# Antibody Fv variants against a Bacillaceae thioredoxin

The target was a thiol-disulfide isomerase/thioredoxin from Bacillaceae. The site comprised its C-terminal helix and the neighboring strands and loops, where hydrophobic side chains lay among charged ones.

Target sequence: MELKKVTLEEAKEGIEQKRLYFLYLYGTNCSVCHALLPQVEDVLKDFPQITREKLNVHEIPEAAGAFSVFTIPVLLLYVNGKESIREARFVNIESFRSSLNRIVTLLD

Starting Fv: VH: QVQLVQSGAEVKKPGASVKVSCKASGYTDTDDAIHWVRQAPGQGLEWVGWISDEFSLIFYAQKFRGRVTMTRDTSISTAYMELSRLRSDDTAVYYCARVEIIFNNVILEYWGRGTLVTVSS VL: QAVLTQPPSVSGAPGQRVTISCTGSSSNSFRRLKVHWYQQLPGTAPKLLIYGNNLRPSGVPDRFSGSKSGTSASLAITGLQAEDEADYYCQSKIRRTFVWVFGGGTQLTVL

Folding the sequences together gives this model.
Amino acid sequence: MELKKVTLEEAKEGIEQKRLYFLYLYGTNCSVCHALLPQVEDVLKDFPQITREKLNVHEIPEAAGAFSVFTIPVLLLYVNGKESIREARFVNIESFRSSLNRIVTLLD
Amino acid sequence: QVQLVQSGAEVKKPGASVKVSCKASGYTDTDDAIHWVRQAPGQGLEWVGWISDEFSLIFYAQKFRGRVTMTRDTSISTAYMELSRLRSDDTAVYYCARVEIIFNNVILEYWGRGTLVTVSS
Amino acid sequence: QAVLTQPPSVSGAPGQRVTISCTGSSSNSFRRLKVHWYQQLPGTAPKLLIYGNNLRPSGVPDRFSGSKSGTSASLAITGLQAEDEADYYCQSKIRRTFVWVFGGGTQLTVL
Repeated sequence: MELKKVTLEEAKEGIEQKRLYFLYLYGTNCSVCHALLPQVEDVLKDFPQITREKLNVHEIPEAAGAFSVFTIPVLLLYVNGKESIREARFVNIESFRSSLNRIVTLLD
Repeated sequence: QVQLVQSGAEVKKPGASVKVSCKASGYTDTDDAIHWVRQAPGQGLEWVGWISDEFSLIFYAQKFRGRVTMTRDTSISTAYMELSRLRSDDTAVYYCARVEIIFNNVILEYWGRGTLVTVSS
Repeated sequence: QAVLTQPPSVSGAPGQRVTISCTGSSSNSFRRLKVHWYQQLPGTAPKLLIYGNNLRPSGVPDRFSGSKSGTSASLAITGLQAEDEADYYCQSKIRRTFVWVFGGGTQLTVL
């Protein structure tokens, strides 16, 4: 399942309207982002209740400020509009999977 | 074995505030979510709210929003519930309870003994 | 306010079967929710009795069982014993929120 690419306004709307909202922040020519994205998509397929989107911060520079992005990639999970998970740059995918499982279970 | 040790009984006047503590011991690397549940004399259980430090989440029952504040001090493994603008119908035993996850079920496995808060003029 | 409705009291003689119902305020939303049951003996904190609608934690006798239909949940106690005299609470959450709710409680009397 491929993440939908969104604008900053669409991401803000997703954060405000969805109970569980995931955002992948990446950039153009980011080899680490390219390598990590399929692994993130694989993890997320076990969590169909999470809305998932991606945003290119190189195409939308103001998003770096809006989401406090100092490195890329960044993985964000919002719960009722509040940032609950943040993983950045050298993401341990199994740690990310574990965090998603714990928070989804706690909230279910 | 997880134990939850709560602060002692309190007597308060209407309009005051109370802050109940809940210290965990024997705890290991599980999630630190703490629930607060109260029980007025002769009445049923009433859920007050939930706090998690790992995910920076706090949820309150609608009835208590604006009067309840839940906080934590992880350095001493202690959670707090503060209830303000007390009324006589806030008289209750206040329990803290620790979450356990069993096969993707979230349950309250460990309970404190309760803290009696009496509100009277 | 979401409400889980339980009968205020039930009674039975030793050896009999009793059931305690737990009905949500909206039957459509209740279908997807997990229901847990807690036992509260006099003067004590509640204790988990049944979780995930029908699962027993270690140490709970198999004469306690839970079930759930699309409209209600039920706790059944067979082979009723005097020590089963307690208050029983169902617990779930409010659909599409992260807020918990307890039923009003059921006082079980063993005759």

All structures and effects on binding described here were model predictions, and none was measured. Binder residues are marked HC (heavy chain) or LC (light chain) and are numbered sequentially along each chain, not by an antibody scheme. Each trial was compared with the template, the best design up to that point.

In the starting model, CDR-H2 lay across target Val79, Ile85, Ile103, Leu106 and Leu107. CDR-H3 met the helix at target Thr105 and Leu106, while CDR-L3 reached target Arg19 and the terminal Asp108.

## 1. HC Phe55Tyr/Leu57His/Phe59Asp/Val106Ala

HC Phe55Tyr/Leu57His/Phe59Asp/Val106Ala was predicted to diminish binding greatly, and the starting design remained the template. HC Phe55 had rested against target Ile85, Arg102, Ile103 and Leu106, with a backbone hydrogen bond to target Ser84. HC Leu57 had covered target Val79 and Ile103, HC Phe59 target Leu107, and HC Val106 target Thr105 and Leu106.

The variant could not be placed reliably on the target. Polar groups probably suited this hydrophobic surface poorly, but the trial did not separate the four mutations.

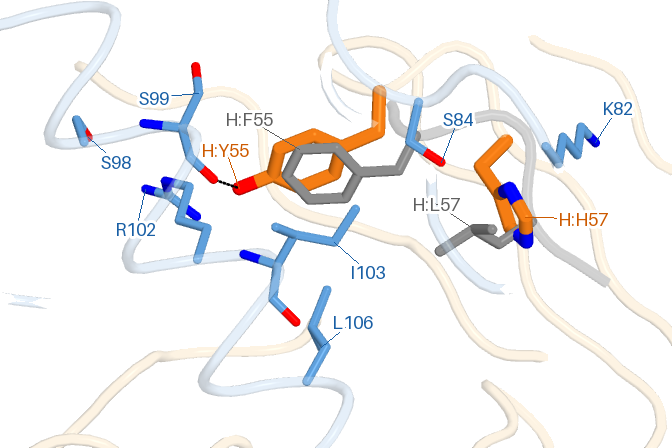
HC Phe55Tyr/Leu57His near target Ser84, Arg102, Ile103 and Leu106, with old side chains in gray, new ones in orange and target residues in blue. Only one of the repeated predictions is pictured each time, with dashes for its possible hydrogen bonds; the text goes by what most predictions agree on, which may be fewer bonds.

## 2. HC Phe55Gln/Asn104Arg and LC Lys93Asn/Arg96Gln

HC Phe55Gln/Asn104Arg with LC Lys93Asn/Arg96Gln was far inferior by the score and was dropped. In the template, HC Asn104 grazed target Asn101 and Thr105, LC Lys93 lay against target Asp108, and LC Arg96 made a backbone hydrogen bond to target Arg19. No dependable pose emerged for the variant. Losing the HC Phe55 ring from between helix and strand was one plausible cause, although the other mutations may have contributed.

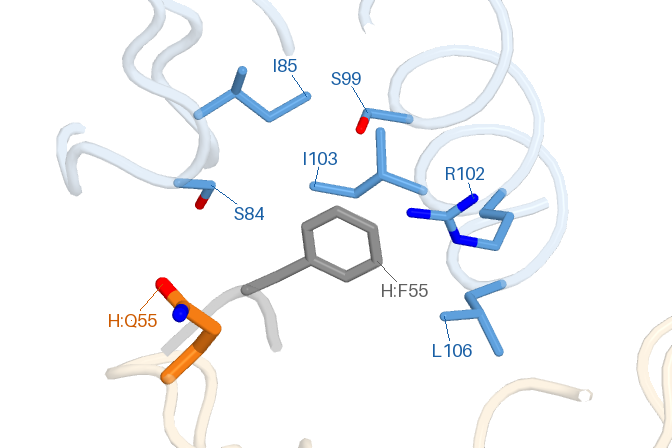
HC Phe55Gln laid onto the template's pose, beside target Ile85, Arg102, Ile103 and Leu106.

## 3. HC Ser56Gly

HC Ser56Gly left predicted binding essentially unchanged and was not adopted. Glycine kept the backbone hydrogen bond that serine had made to target Lys82, suggesting that the hydroxyl added little.

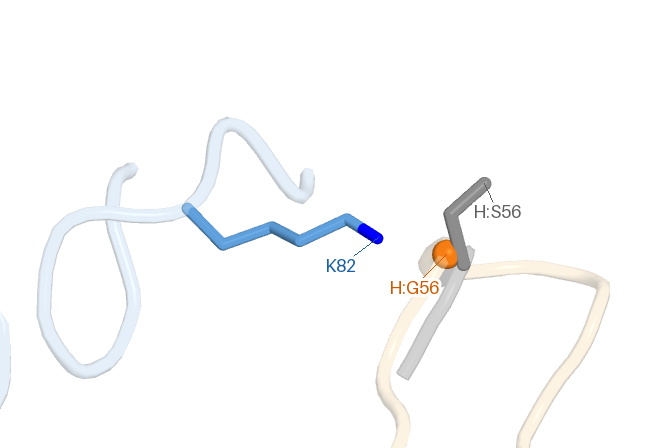
HC Ser56Gly beside target Lys82.

## 4. LC Thr97Asp

LC Thr97Asp was computed to be neutral, so the template stood. Both residues only brushed target Arg19, and the new carboxylate formed no salt bridge with it. Neighboring LC Phe98 lost its contacts with target Val79 and Asn80 at no evident net cost.

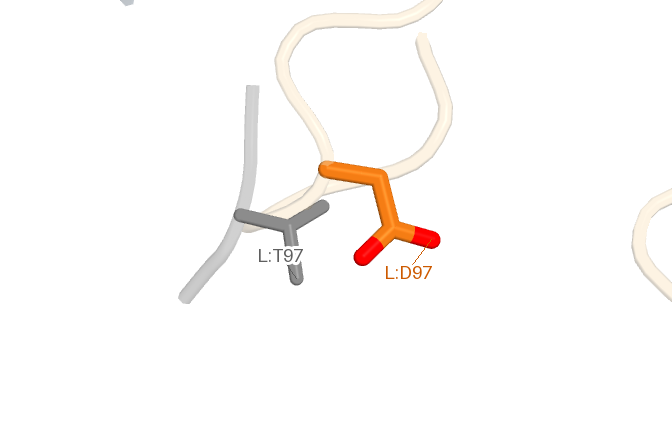
LC Thr97Asp, with no target residue near enough to be drawn.

## 5. HC Glu54Met

HC Glu54Met was about level with the template by the score and was not kept. Glutamate had formed a salt bridge with target Arg102, whereas methionine made only glancing contact with target Ser84 and Arg102. The ion pair may have been worth little overall, as is common where water competes for both charges.

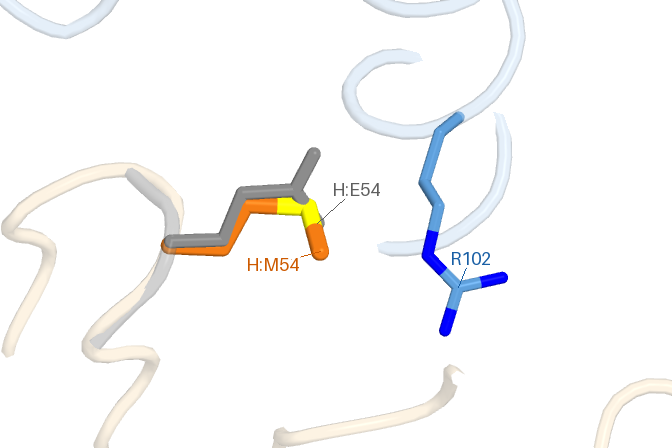
HC Glu54Met beside target Arg102.

## 6. LC Phe98Tyr

Predicted binding was about the same with LC Phe98Tyr, and phenylalanine was retained. The original ring touched target Arg19, Val79, Asn80 and Leu107, while tyrosine kept only the Leu107 contact. As in trial 4, the contacts with target Val79 and Asn80 appeared dispensable.

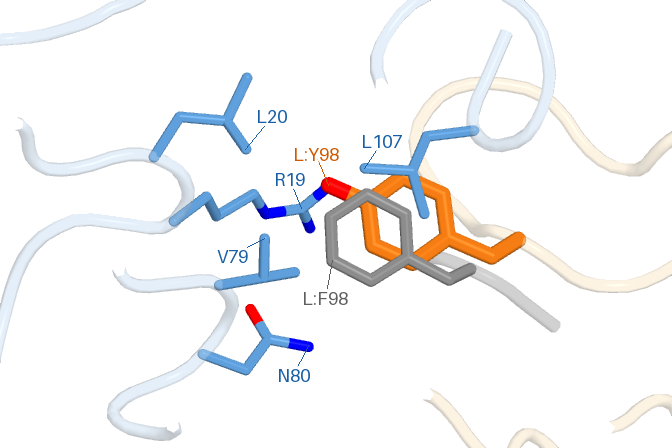
LC Phe98Tyr among target Arg19, Val79, Asn80 and Leu107.

## 7. HC Val106Ala

HC Val106Ala was predicted to boost binding, and this variant became the template. Alanine still sat against target Thr105 and Leu106, and new contacts appeared elsewhere. HC Ile101 reached target Arg102, HC Asn104 hydrogen-bonded to target Asn101, and LC Lys93 hydrogen-bonded to the backbone of target Thr105.

The smaller side chain may have let the loops settle closer to the helix. Its benefit in isolation also suggested that the loss in trial 1 came from the CDR-H2 mutations.

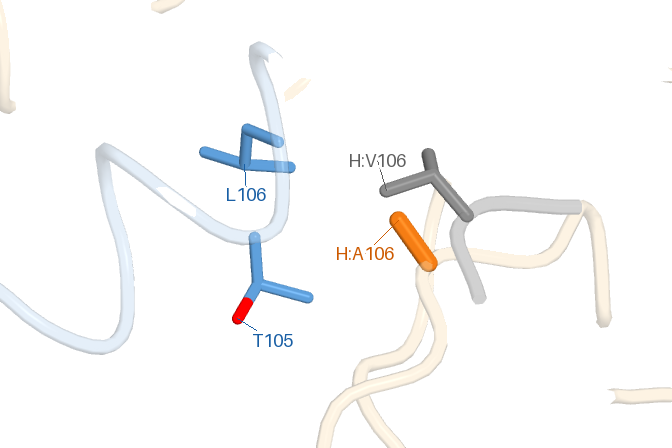
HC Val106Ala beside target Thr105 and Leu106.

## 8. HC Ser56Asn

HC Ser56Asn made no clear difference to predicted binding, and the template was unchanged. In this template, serine only skimmed target Lys82 and Glu83. Asparagine leaned on target Lys82 and made a backbone hydrogen bond to it, but the closer contact brought no computed advantage.

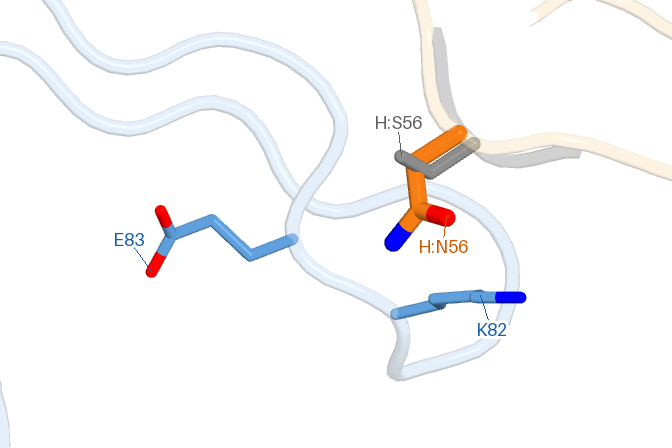
HC Ser56Asn near target Lys82 and Glu83.

## 9. LC Arg96Tyr

LC Arg96Tyr was neither superior nor inferior by the score and was set aside. Tyrosine preserved both the packing against target Arg19 and the backbone hydrogen bond to it, while HC Trp50 gained a contact with target Leu106. The exchange was probably tolerated because both interactions with target Arg19 survived.

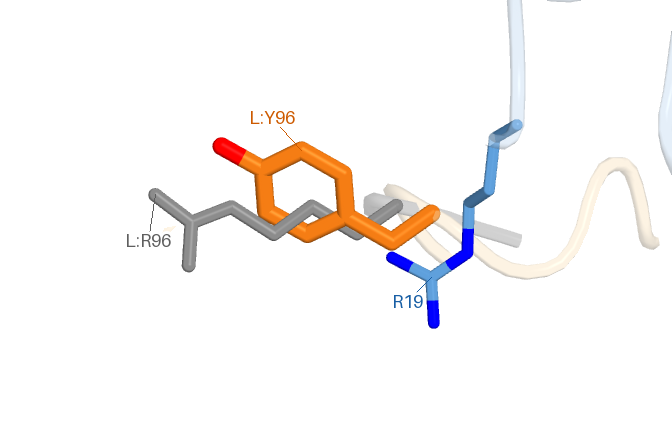
LC Arg96Tyr beside target Arg19.

## 10. HC Asp53Ala/Ser56Asn/Phe103Asp and LC Lys93Ser

HC Asp53Ala/Ser56Asn/Phe103Asp with LC Lys93Ser was computed to be favorable, and all four mutations entered the template. LC Lys93 had hydrogen-bonded to the backbone of target Thr105 and Leu106 and lain against target Asp108. The shorter serine bonded to the backbone of target Asp108 instead. HC Asn56 rested on target Lys82, while HC positions 53 and 103 had no consistent target contact before or after.

Elsewhere, HC Trp50 gained contact with target Leu106 and LC Phe98 with target Arg19, although LC Arg96 brought its positive charge near that same arginine. No single mutation could be credited, and HC Ser56Asn alone had been neutral.

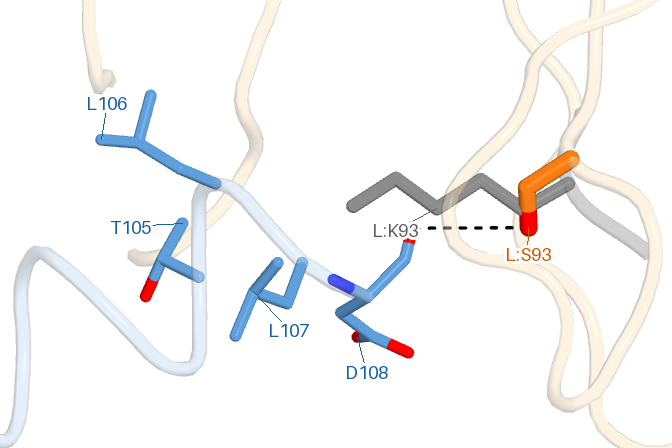
LC Lys93Ser near target Thr105, Leu106, Leu107 and Asp108.

## 11. LC Arg96Tyr

On the new template, LC Arg96Tyr reduced predicted binding and was rejected. Arginine had packed against target Arg19 and made a backbone hydrogen bond to it, whereas tyrosine now scarcely reached it. Losing those interactions apparently outweighed any relief from charge repulsion. The same mutation had preserved them in trial 9, so its effect seemed to depend on the surrounding sequence.

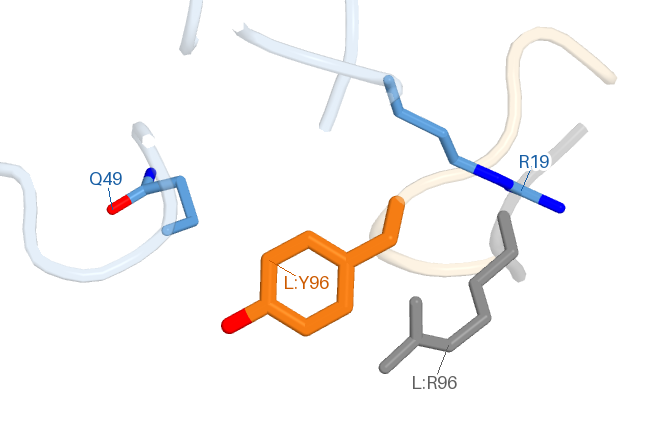
LC Arg96Tyr with target Arg19 and Gln49.

## 12. HC Asp31Phe/Phe55Ser/Leu57Ser and LC Arg96Lys

HC Asp31Phe/Phe55Ser/Leu57Ser with LC Arg96Lys was computed to be strongly unfavorable and was discarded. HC Asp31 had touched target Leu106, HC Phe55 and Leu57 had covered the patch around target Ile103, and LC Arg96 had engaged target Arg19. The variant's placement was too uncertain to assign contacts. Two small, polar serines probably could not replace the lost hydrophobic bulk, although their effect was not isolated.

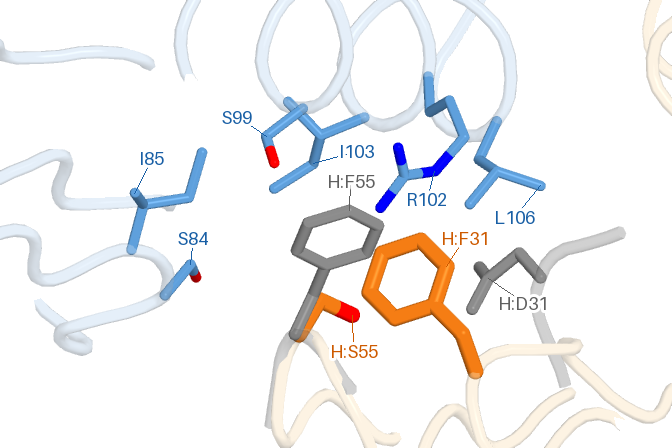
HC Asp31Phe/Phe55Ser laid onto the template's pose, near target Ile85, Arg102, Ile103 and Leu106.

## 13. HC Phe55Thr/Phe59Glu/Asn105Ser and LC Arg96Lys

With HC Phe55Thr/Phe59Glu/Asn105Ser and LC Arg96Lys, predicted binding was sharply reduced, and the template stayed. No trustworthy complex was obtained. HC Asn105 had been only marginally in contact with target Thr105, and lysine conserved the charge of LC Arg96. The likelier causes were therefore the loss of the HC Phe55 ring and the introduction of a carboxylate where HC Phe59 had met target Leu107.

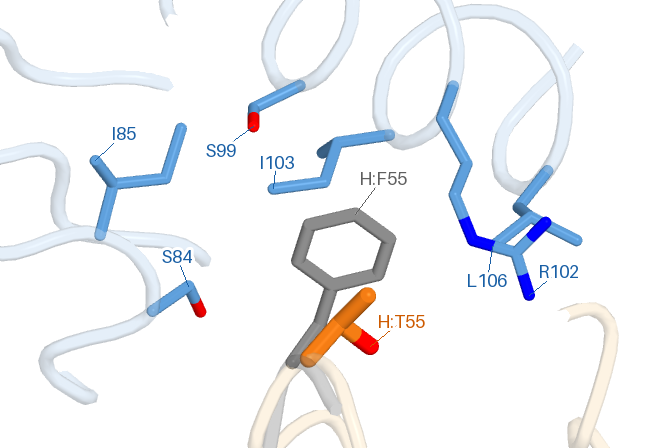
HC Phe55Thr near target Ser84, Ile85, Ile103 and Leu106.

## 14. HC Asn104Leu

HC Asn104Leu was comparable to the template by the score and was not carried forward. Leucine gave up the hydrogen bond to target Asn101 and merely grazed target Thr105, while LC Phe98 gained a contact with target Leu20. The hydrogen bond was perhaps minor, or its loss was offset.

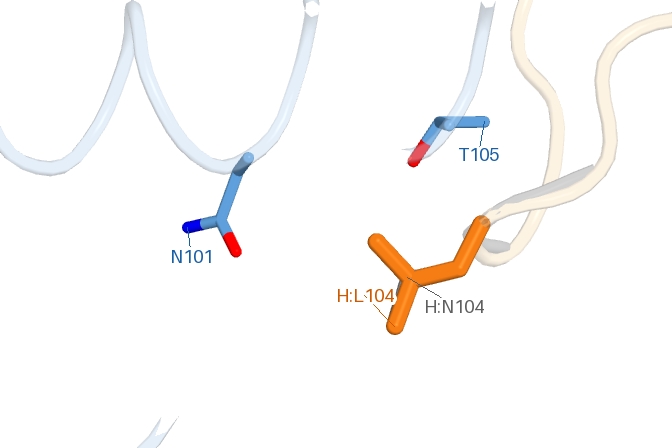
HC Asn104Leu near target Asn101 and Thr105.

## 15. HC Leu57Arg

HC Leu57Arg was predicted to diminish binding severely, so leucine was kept. Leucine had fitted against target Val79 and Ile103, and with arginine the model found no well-defined pose. A long, charged side chain was presumably costly to bury against these aliphatic residues. This single mutation supported the idea that replacing HC Leu57 had contributed to the losses in trials 1 and 12.

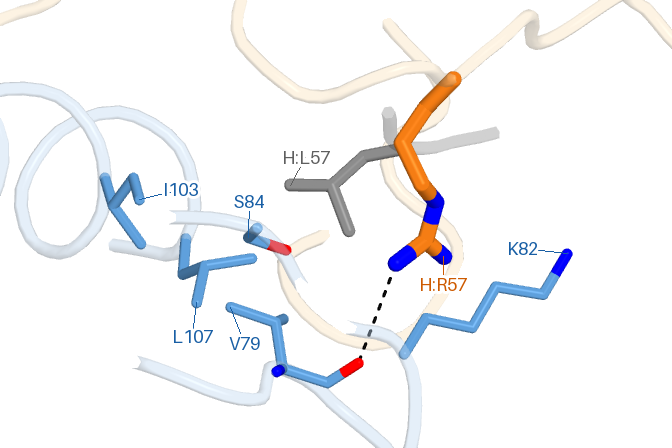
HC Leu57Arg among target Val79, Lys82, Ile103 and Leu107.

## 16. LC Val99Thr

LC Val99Thr was far superior by the score and was taken into the template. Neither valine nor threonine made a persistent target contact, so direct interactions did not explain the gain. Elsewhere in CDR-L3, LC Arg95 formed a salt bridge with target Asp108, and the charge of LC Arg96 no longer sat close to target Arg19. Threonine, similar to valine in size but polar, may have shifted the loop toward better charge pairing.

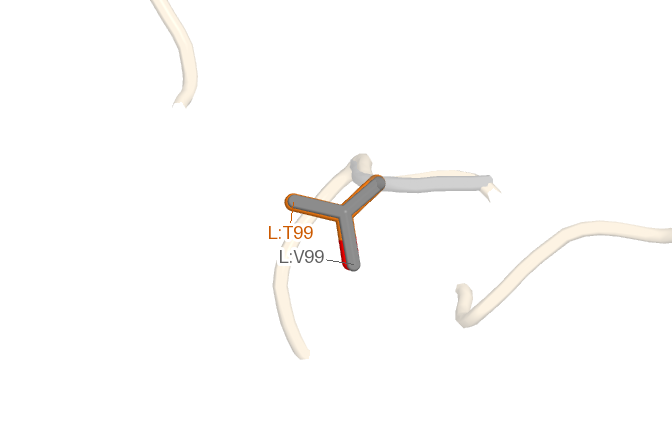
LC Val99Thr, with no target residue within drawing range.

## The resulting design

The best design overall came from trial 16 and was far superior to the start by the score. It carried HC Asp53Ala/Ser56Asn/Phe103Asp/Val106Ala and LC Lys93Ser/Val99Thr, and its interface was predicted with confidence.

Final Fv: VH: QVQLVQSGAEVKKPGASVKVSCKASGYTDTDDAIHWVRQAPGQGLEWVGWISAEFNLIFYAQKFRGRVTMTRDTSISTAYMELSRLRSDDTAVYYCARVEIIDNNAILEYWGRGTLVTVSS VL: QAVLTQPPSVSGAPGQRVTISCTGSSSNSFRRLKVHWYQQLPGTAPKLLIYGNNLRPSGVPDRFSGSKSGTSASLAITGLQAEDEADYYCQSSIRRTFTWVFGGGTQLTVL

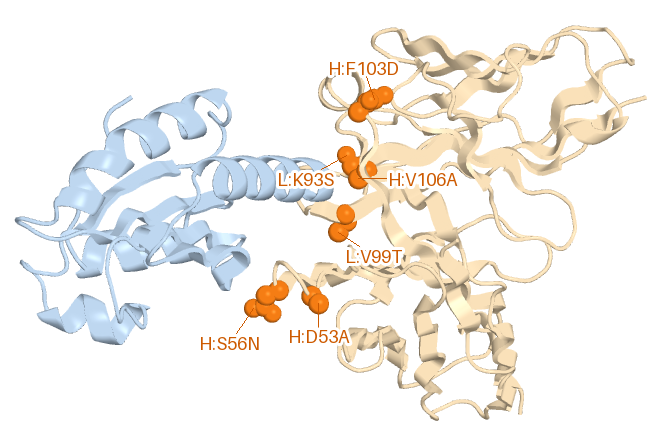
The whole final complex, with the target in pale blue, the binder in pale orange and side chains that differ from the start as orange spheres.

## What the predictions favored

The predictions favored a hydrophobic CDR-H2 core: HC Phe55 against target Ile85, Ile103 and Leu106, HC Leu57 against target Val79 and Ile103, and aromatic HC Trp50 and Phe59 at target Leu107. Of these, only HC Leu57 was tested alone. Along the target helix, HC Ile101 supplied further packing, and alanine was preferred to valine at HC position 106.

In CDR-L3, the favored arrangement had threonine at LC position 99, LC Ser93 and Arg95 engaging target Asp108, and LC Arg96 keeping its backbone hydrogen bond to target Arg19. HC positions 54, 56 and 104 and LC positions 97 and 98 tolerated the single mutations tried, whereas tyrosine at LC position 96 was tolerated in only one of two backgrounds.

The predictions argued most strongly against polar or charged replacements in the hydrophobic core, since every large computed loss involved a mutation of HC Phe55, HC Leu57 or both.